# Substitutions in a nanobody against D,D-heptose 1,7-bisphosphate phosphatase

Our target is D,D-heptose 1,7-bisphosphate phosphatase from Pseudomonadota: MKLIILDRDGVINHDSDQFIKSPDEWRPIPGSLEAIARLNQAGYRVVVASNQSGLGRGLFCMDMLNRIHAKMHRMVAMSGGRIDAVFLCPHAADAGCECRKPRAGLLRDIASRYHADLTGVPAVGDALRDVQAALAVGARPILVRTGKGKNTLATGGLPEDIAVYDDLEAVVAGLLGTAA

Our starting binder is this nanobody, numbered sequentially along its chain: QVQLVESGGGLVQAGGSLRLSCAASGSVYKFDMMGWYRQAPGKQRELVAAIDYDGIIDYADSVKGRFTISRGNAKNTVYLQMNSLSVEDTAVYYCAALGLIIRTDTITGLFFLYWGQGTQVTVSS

In silico complex, binder last:
Amino acid sequence: MKLIILDRDGVINHDSDQFIKSPDEWRPIPGSLEAIARLNQAGYRVVVASNQSGLGRGLFCMDMLNRIHAKMHRMVAMSGGRIDAVFLCPHAADAGCECRKPRAGLLRDIASRYHADLTGVPAVGDALRDVQAALAVGARPILVRTGKGKNTLATGGLPEDIAVYDDLEAVVAGLLGTAA
Amino acid sequence: QVQLVESGGGLVQAGGSLRLSCAASGSVYKFDMMGWYRQAPGKQRELVAAIDYDGIIDYADSVKGRFTISRGNAKNTVYLQMNSLSVEDTAVYYCAALGLIIRTDTITGLFFLYWGQGTQVTVSS
Repeated sequence: MKLIILDRDGVINHDSDQFIKSPDEWRPIPGSLEAIARLNQAGYRVVVASNQSGLGRGLFCMDMLNRIHAKMHRMVAMSGGRIDAVFLCPHAADAGCECRKPRAGLLRDIASRYHADLTGVPAVGDALRDVQAALAVGARPILVRTGKGKNTLATGGLPEDIAVYDDLEAVVAGLLGTAA
Repeated sequence: QVQLVESGGGLVQAGGSLRLSCAASGSVYKFDMMGWYRQAPGKQRELVAAIDYDGIIDYADSVKGRFTISRGNAKNTVYLQMNSLSVEDTAVYYCAALGLIIRTDTITGLFFLYWGQGTQVTVSS
């Protein structure tokens, strides 16, 4: 089984400092949905792992999050792709949970659900917390420059040999050995 | 734990019609998006039609105007009315459902895409 783990905001869709609270606020990054379709065609199961602290902060409810994810799944499907599952952590940063990245609880839940060793599995994110969560389970972190990625590179704290790409489309081109 | 049961496939002459049905059951908080995908021999699985919990519908361009997706009142059943069928519509048709699971111990949401076993649709010329 080939797995790939994607962050949602800043990887699949444009990020927001105001949180993404409705379907209208969710907007795909150009090329990201087609990239998911190419992963599926290459035999990857695509799984999303996302911190969604806006839910724990009361900025939106679970029904609204469902509507956002329904839009995402429909638009991915219209591009010929599929997202197998979305794992999310709803907690605010101060909740002390195990699932909020950089802690590895979401990724351990993925490993448990799929009965899979995550060693070397690509994990794509835009923030240091995504990289740290991946490293904690032996996954292969990949950073994109979209979302917070440029700021993450400037701040540092990343592994010296971390793979960096402009966006998810470029990640997928690199993984599959094809021109973007 | 989640089961999708398809029915209504079969053999039909070009220009004819078929109606597919799918019923989803299992331990989920709710079934959100439901839909139909198809896979022809030697091709990748592709979306045909999807309908979400709020009734928003998307169709593949190749089926617009000929196929109609609808959802039963209980929201766990989905139908595909296929009219003006052509040989290019021959494929295995798969029901798909997005199931939301809420874990009470951590108040986390998990969204999984579940699949039926498929039903063959064959359009003869």

Every structure and outcome here comes from computed predictions, and none is measured.

1. We begin with D52Y-containing CDR2 variant D52->Y/I56->Y. Binder D52 forms a salt bridge with target R74, which I56 only grazes. Swapping in these tyrosines is predicted to leave a far weaker binder, so the start remains our parent sequence. The variant cannot be placed reliably, but lost charge pairing and added bulk are plausible causes.

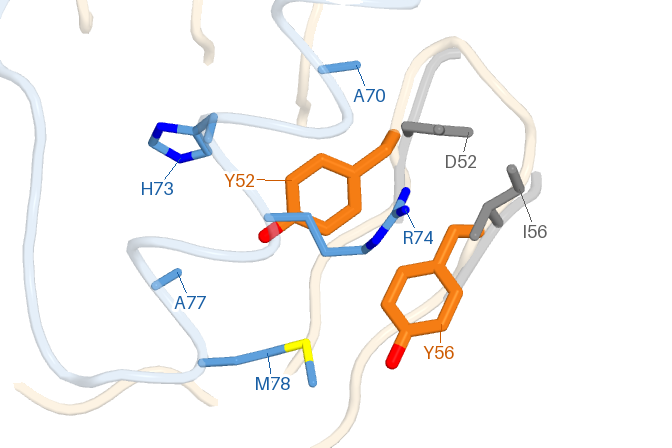
D52->Y/I56->Y near target H73, R74 and M78, with old side chains gray, new ones orange and target residues blue. Throughout, dashed lines are the polar contacts of just the one model drawn; the description keeps to bonds found in a majority of the models.

2. Next is Y59->M/Y114->F. Binder Y59 lightly touches target M78, and binder Y114 brushes target R113. With these substitutions, the nanobody is expected to bind less strongly, and we keep the parent sequence. No dependable pose emerges, and such marginal contacts do not explain the loss.

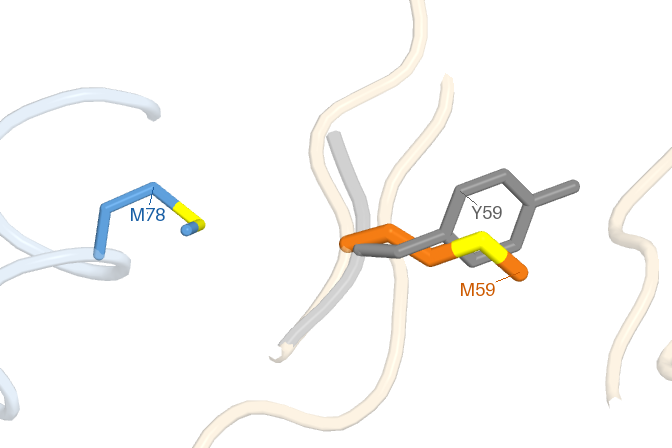
Y59->M beside target M78, with the variant laid onto the parent's pose.

3. Now consider Y59->Q/F111->R. Binder Y59 sits at the edge of target M78, while F111, in CDR3, rests against target N66, H69, V86 and L88 and shares a backbone hydrogen bond with V86. This variant is predicted to bind far worse and is dropped. Its placement is uncertain. Arginine may suit that partly nonpolar site poorly, though position 59 could also contribute.

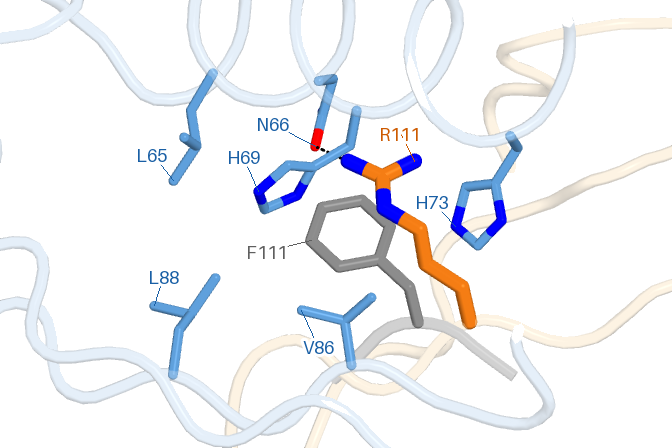
F111->R among target N66, H69, V86 and L88.

4. L110->G/L113->D changes the same CDR3 stretch. Binder L110 lies against target F87, and L113 pairs backbones with target D84. Following these substitutions, the complex shows severely impaired predicted binding, so the parent sequence stands. There is no reliable pose to inspect. Glycine may loosen the loop and uncover F87, while aspartate could repel D84.

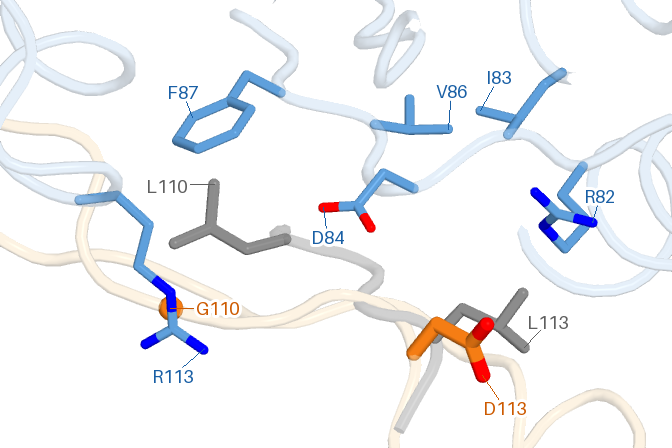
L110->G/L113->D laid onto the parent's pose, near target D84, F87 and R113.

5. F112->E replaces a CDR3 ring that contacts target A85, F87 and R113. Put simply, it is predicted to make this binder stick far more tightly, and the variant becomes the parent sequence. E112 lies along R113 and forms a salt bridge with it. Binder L110 also reaches R113 and T108 reaches target C99, while W115 leaves target R82. The likely reason is that an acid complements the arginine better than a ring does.

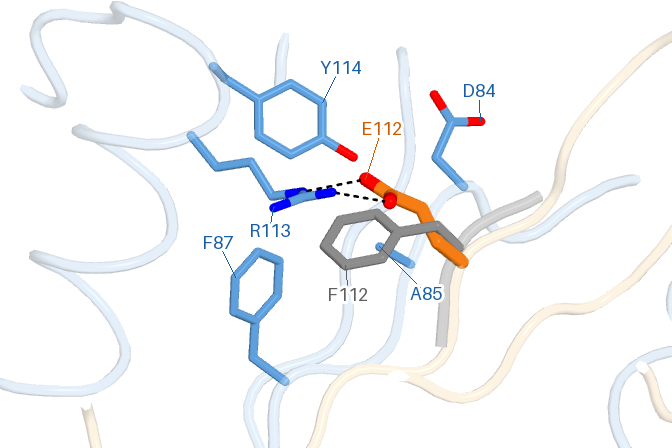
F112->E beside target A85, F87 and R113.

6. E112->A then changes the binder glutamate paired with target R113. Swapping in alanine is expected to leave a much weaker binder, so we retain E112. Alanine only skims target D84, A85 and R113, and binder L110 loses its R113 contact. Since phenylalanine and alanine both fall well short of glutamate, charge probably matters more here than size.

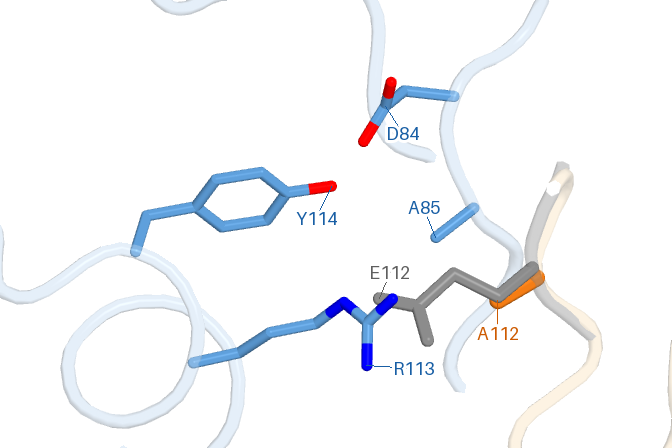
E112->A near target D84, A85 and R113.

7. We turn to D58->A/L98->K. Binder D58, in CDR2, pairs with the charge of target R74 and touches M78, while L98, in CDR3, leans on target H73. Edited this way, the nanobody is predicted to bind far less strongly, and neither change is kept. A58 touches R74 and M78 without a salt bridge. K98 hydrogen-bonds to H73 and the backbone of target I83, but binder Y37 and E112 lose packing against target A77 and R113, respectively. The new bonds may not repay the lost bridge or the cost of partly burying lysine.

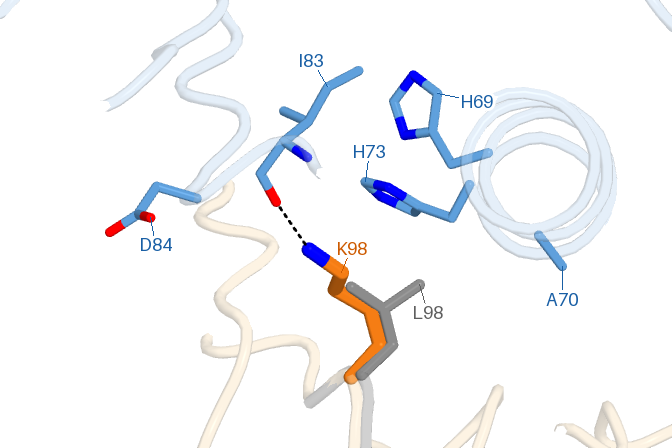
L98->K near target H73 and I83.

8. In I107->V/L110->G, the original CDR3 residues contact target H91 through I107, and F87 and R113 through L110. The variant is computed to bind far worse, and we set it aside. V107 keeps the H91 contact, but G110 merely grazes target V86. Binder T108 loses target C99 and F111 loses L65 and L88, although W115 regains R82. Glycine seems the likelier cause, since it removes packing and adds flexibility, but it is not tested alone.

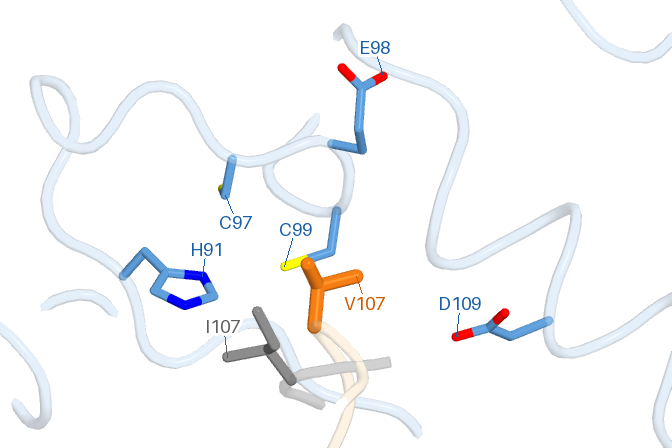
I107->V near target H91 and C99.

9. Next comes D32->I/I107->G. Binder D32, in CDR1, scarcely reaches target N66 and A70, and I107 rests on target H91. Following these substitutions, the complex shows improved predicted binding, giving us a new parent sequence. I32 settles against N66 and A70, G107 just brushes target P90, and binder L113 adds packing against target D84. Better nonpolar contact at 32 is a plausible explanation, though glycine might also ease the loop's fit.

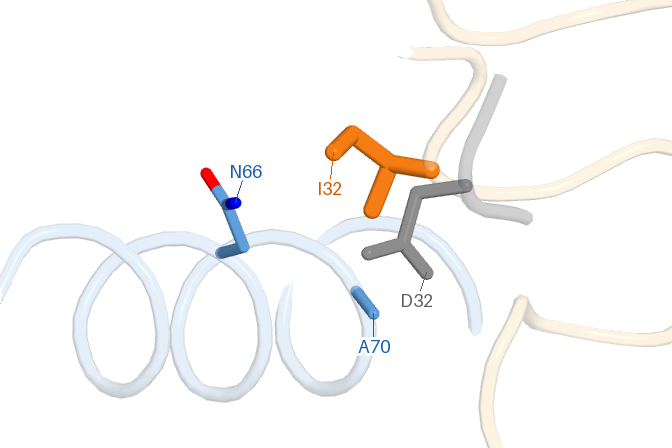
D32->I beside target N66 and A70.

10. Now take M33->L/G109->L. Binder M33, in CDR1, contacts target H73 and R74, while G109, in CDR3, shares a backbone hydrogen bond with target L88. Put simply, the modelled binder sticks more tightly, and both substitutions enter the parent sequence. L33 keeps the same partners. L109 preserves the bond and adds packing against target M62 and L88, as binder F111 gives up L88. Binder G107 gains a backbone hydrogen bond to target H91. Covering the nonpolar patch may explain the gain, but we cannot separate the two substitutions.

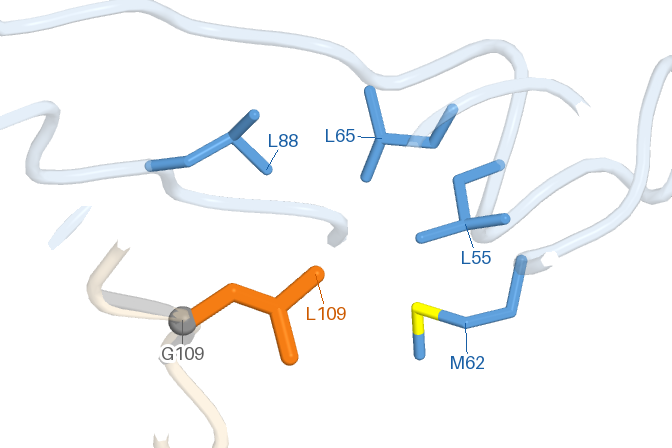
G109->L among target L55, M62, L65 and L88.

11. G107->A/T108->I alters CDR3 neighbours: G107 bonds to target H91, and T108 contacts target C99 and L106. Swapping in this pair is predicted to leave an about equally good binder, so the parent sequence stays. I108 additionally reaches target F87 and D109, and binder E112 hydrogen-bonds to target Y114. However, the H91 bond disappears and binder L100 leaves target M62, so gains and losses may cancel.

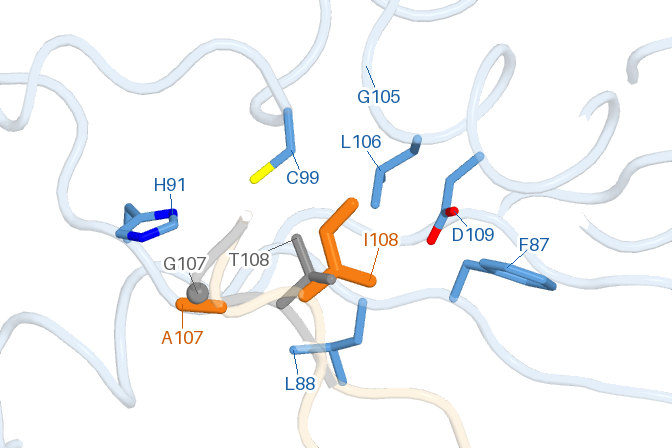
G107->A/T108->I near target F87, H91, C99, L106 and D109.

12. G107->H/L110->V changes the binder residue bonded to target H91 and the leucine against target F87 and R113. With this pair, the nanobody is expected to bind about as strongly, and we keep the parent sequence. H107 retains the backbone bond, V110 holds F87 but not R113, and binder T108 loses target L106. A smaller side chain at 110 may suffice while it still covers F87.

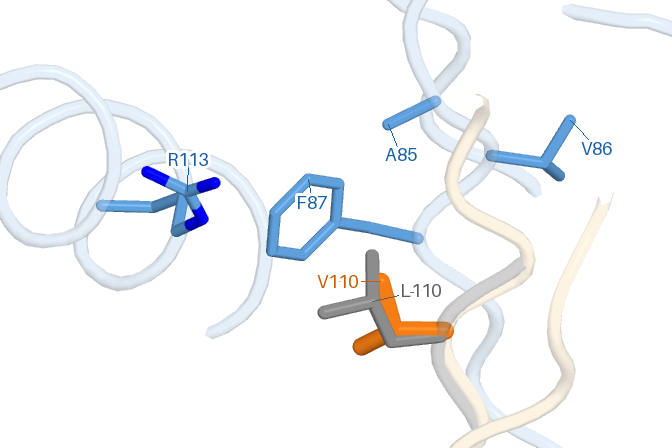
L110->V beside target F87 and R113.

13. R103->K concerns a CDR3 arginine that forms a salt bridge with target D109. The variant is predicted to bind about equally and is not carried forward. Lysine keeps the bridge, suggesting that either positive side chain serves. Elsewhere, binder D52 gains contact with target A70, and G107 loses its bond to target H91.

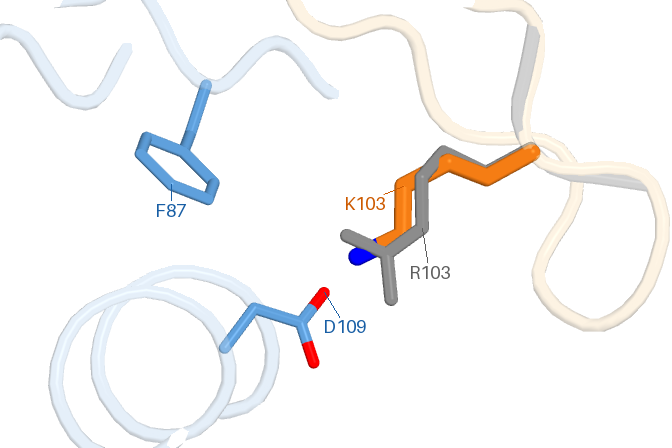
R103->K near target F87 and D109.

14. For I102->T/G107->L, binder I102 starts with only a glancing contact to target M62, and G107 with its bond to target H91. Following these CDR3 substitutions, computed binding is essentially unchanged, and the parent sequence remains. T102 has no consistent partner, L107 keeps the bond, and binder D52 touches target A70. Position 102 appears peripheral, and a backbone bond at 107 need not depend on the side chain.

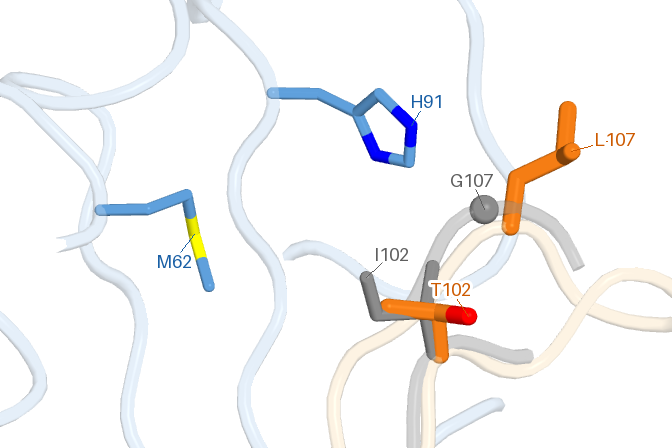
I102->T/G107->L near target M62 and H91.

15. I32->V shortens a CDR1 side chain that, in the current parent sequence, contacts target N66 and H69. Put simply, the binder is predicted to stick much as before, and I32 stays. Valine lies against N66 and A70, and binder D52 also meets target A70. Either branched nonpolar residue seems to fit this helix face.

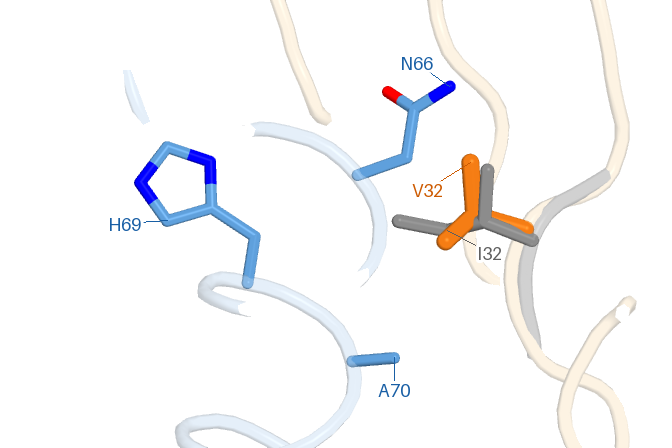
I32->V beside target N66, H69 and A70.

16. F111->S replaces the CDR3 residue that now contacts target L65, N66, H69 and V86 and pairs backbones with V86. Swapping in serine is expected to leave a roughly equal binder, so we keep F111. The ring's packing vanishes, but the backbone bond survives, and binder K30 gains a salt bridge with target D63. The ring thus appears dispensable in this parent sequence, perhaps because binder L109 covers nearby surface.

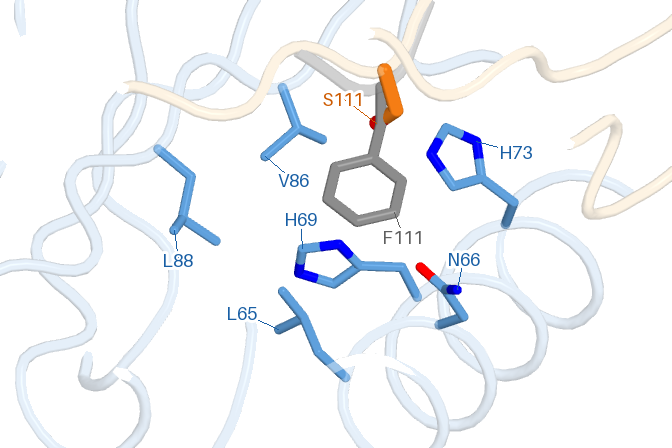
F111->S among target L65, N66, H69 and V86.

17. G107->H/T108->L revisits the binder's bond from G107 to target H91 and the contacts from T108 to target C99 and L106. The variant is modelled as binding about equally and is not adopted. L108 adds target D109 and binder D52 adds target A70, but H107 only brushes P90 and H91. Extra packing may again offset a lost hydrogen bond.

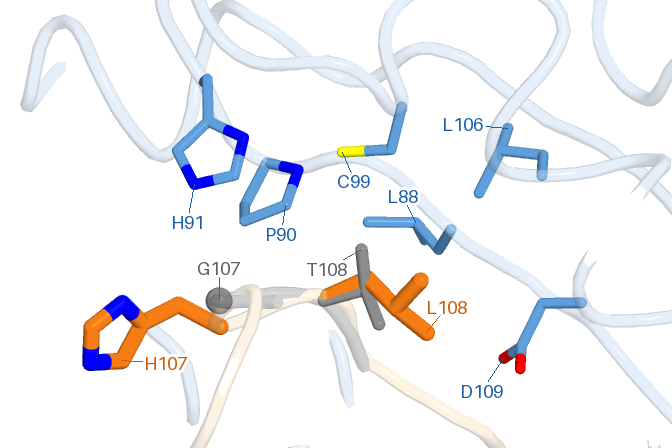
G107->H/T108->L near target H91, C99, L106 and D109.

18. L100->R/L110->R replaces CDR3 leucines, L100 against target M62 and L110 against target F87 and R113. So edited, the nanobody is predicted to bind about as strongly, and the parent sequence stands. Both arginines keep those partners, although R110 brings like charge near R113. Binder G107 loses its H91 bond, and L113 its packing against target D84. Arginine's long hydrocarbon stem may stand in for leucine, but the contacts do not explain why the drawbacks cost so little.

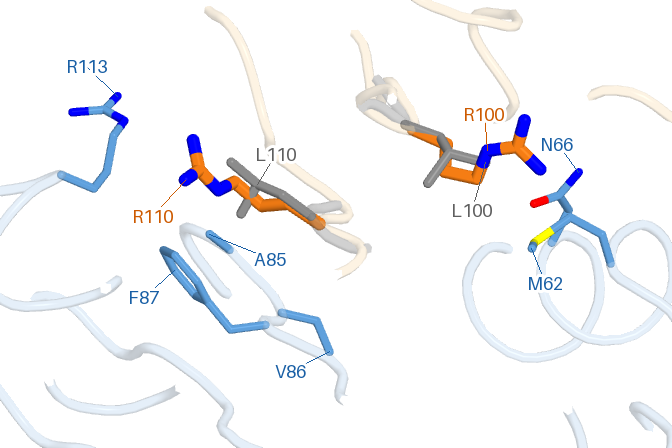
L100->R/L110->R near target M62, F87 and R113.

The best design overall comes from trial 10. It carries D32->I/M33->L/I107->G/G109->L/F112->E and is predicted to bind far better than the start, with a confidently modelled interface.

Here is its sequence: QVQLVESGGGLVQAGGSLRLSCAASGSVYKFILMGWYRQAPGKQRELVAAIDYDGIIDYADSVKGRFTISRGNAKNTVYLQMNSLSVEDTAVYYCAALGLIIRTDTGTLLFELYWGQGTQVTVSS

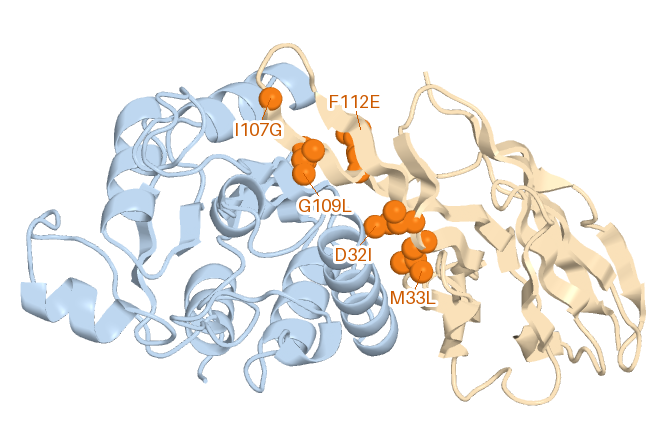
The whole final complex, with the target pale blue, the binder pale orange and side chains that differ from the start as orange spheres.

So what does this target want? The predictions favor a CDR3 that runs alongside the target's strand, with binder positions 109, 111 and 113 pairing backbones with target L88, V86 and D84. They also favor complementary charges, most clearly glutamate at binder 112 facing target R113. The best design keeps binder D52 and D58 against target R74, D54 against R67, and a positive residue at 103 against D109.

Around these anchors, the predictions favor nonpolar packing: isoleucine or valine at binder 32, and leucines at 33 and 109, although those gains come from paired substitutions. Binder 110 seems to need a side chain that reaches target F87, while 107 and 108 tolerate variety and 111 accepts serine.

Finally, the predictions argue against giving up the acid at binder 112. With less certainty, because the changes come in pairs, they disfavor glycine at 110, removing the acids at 52 or 58, replacing Y59, and introducing lysine at 98, arginine at 111 or aspartate at 113.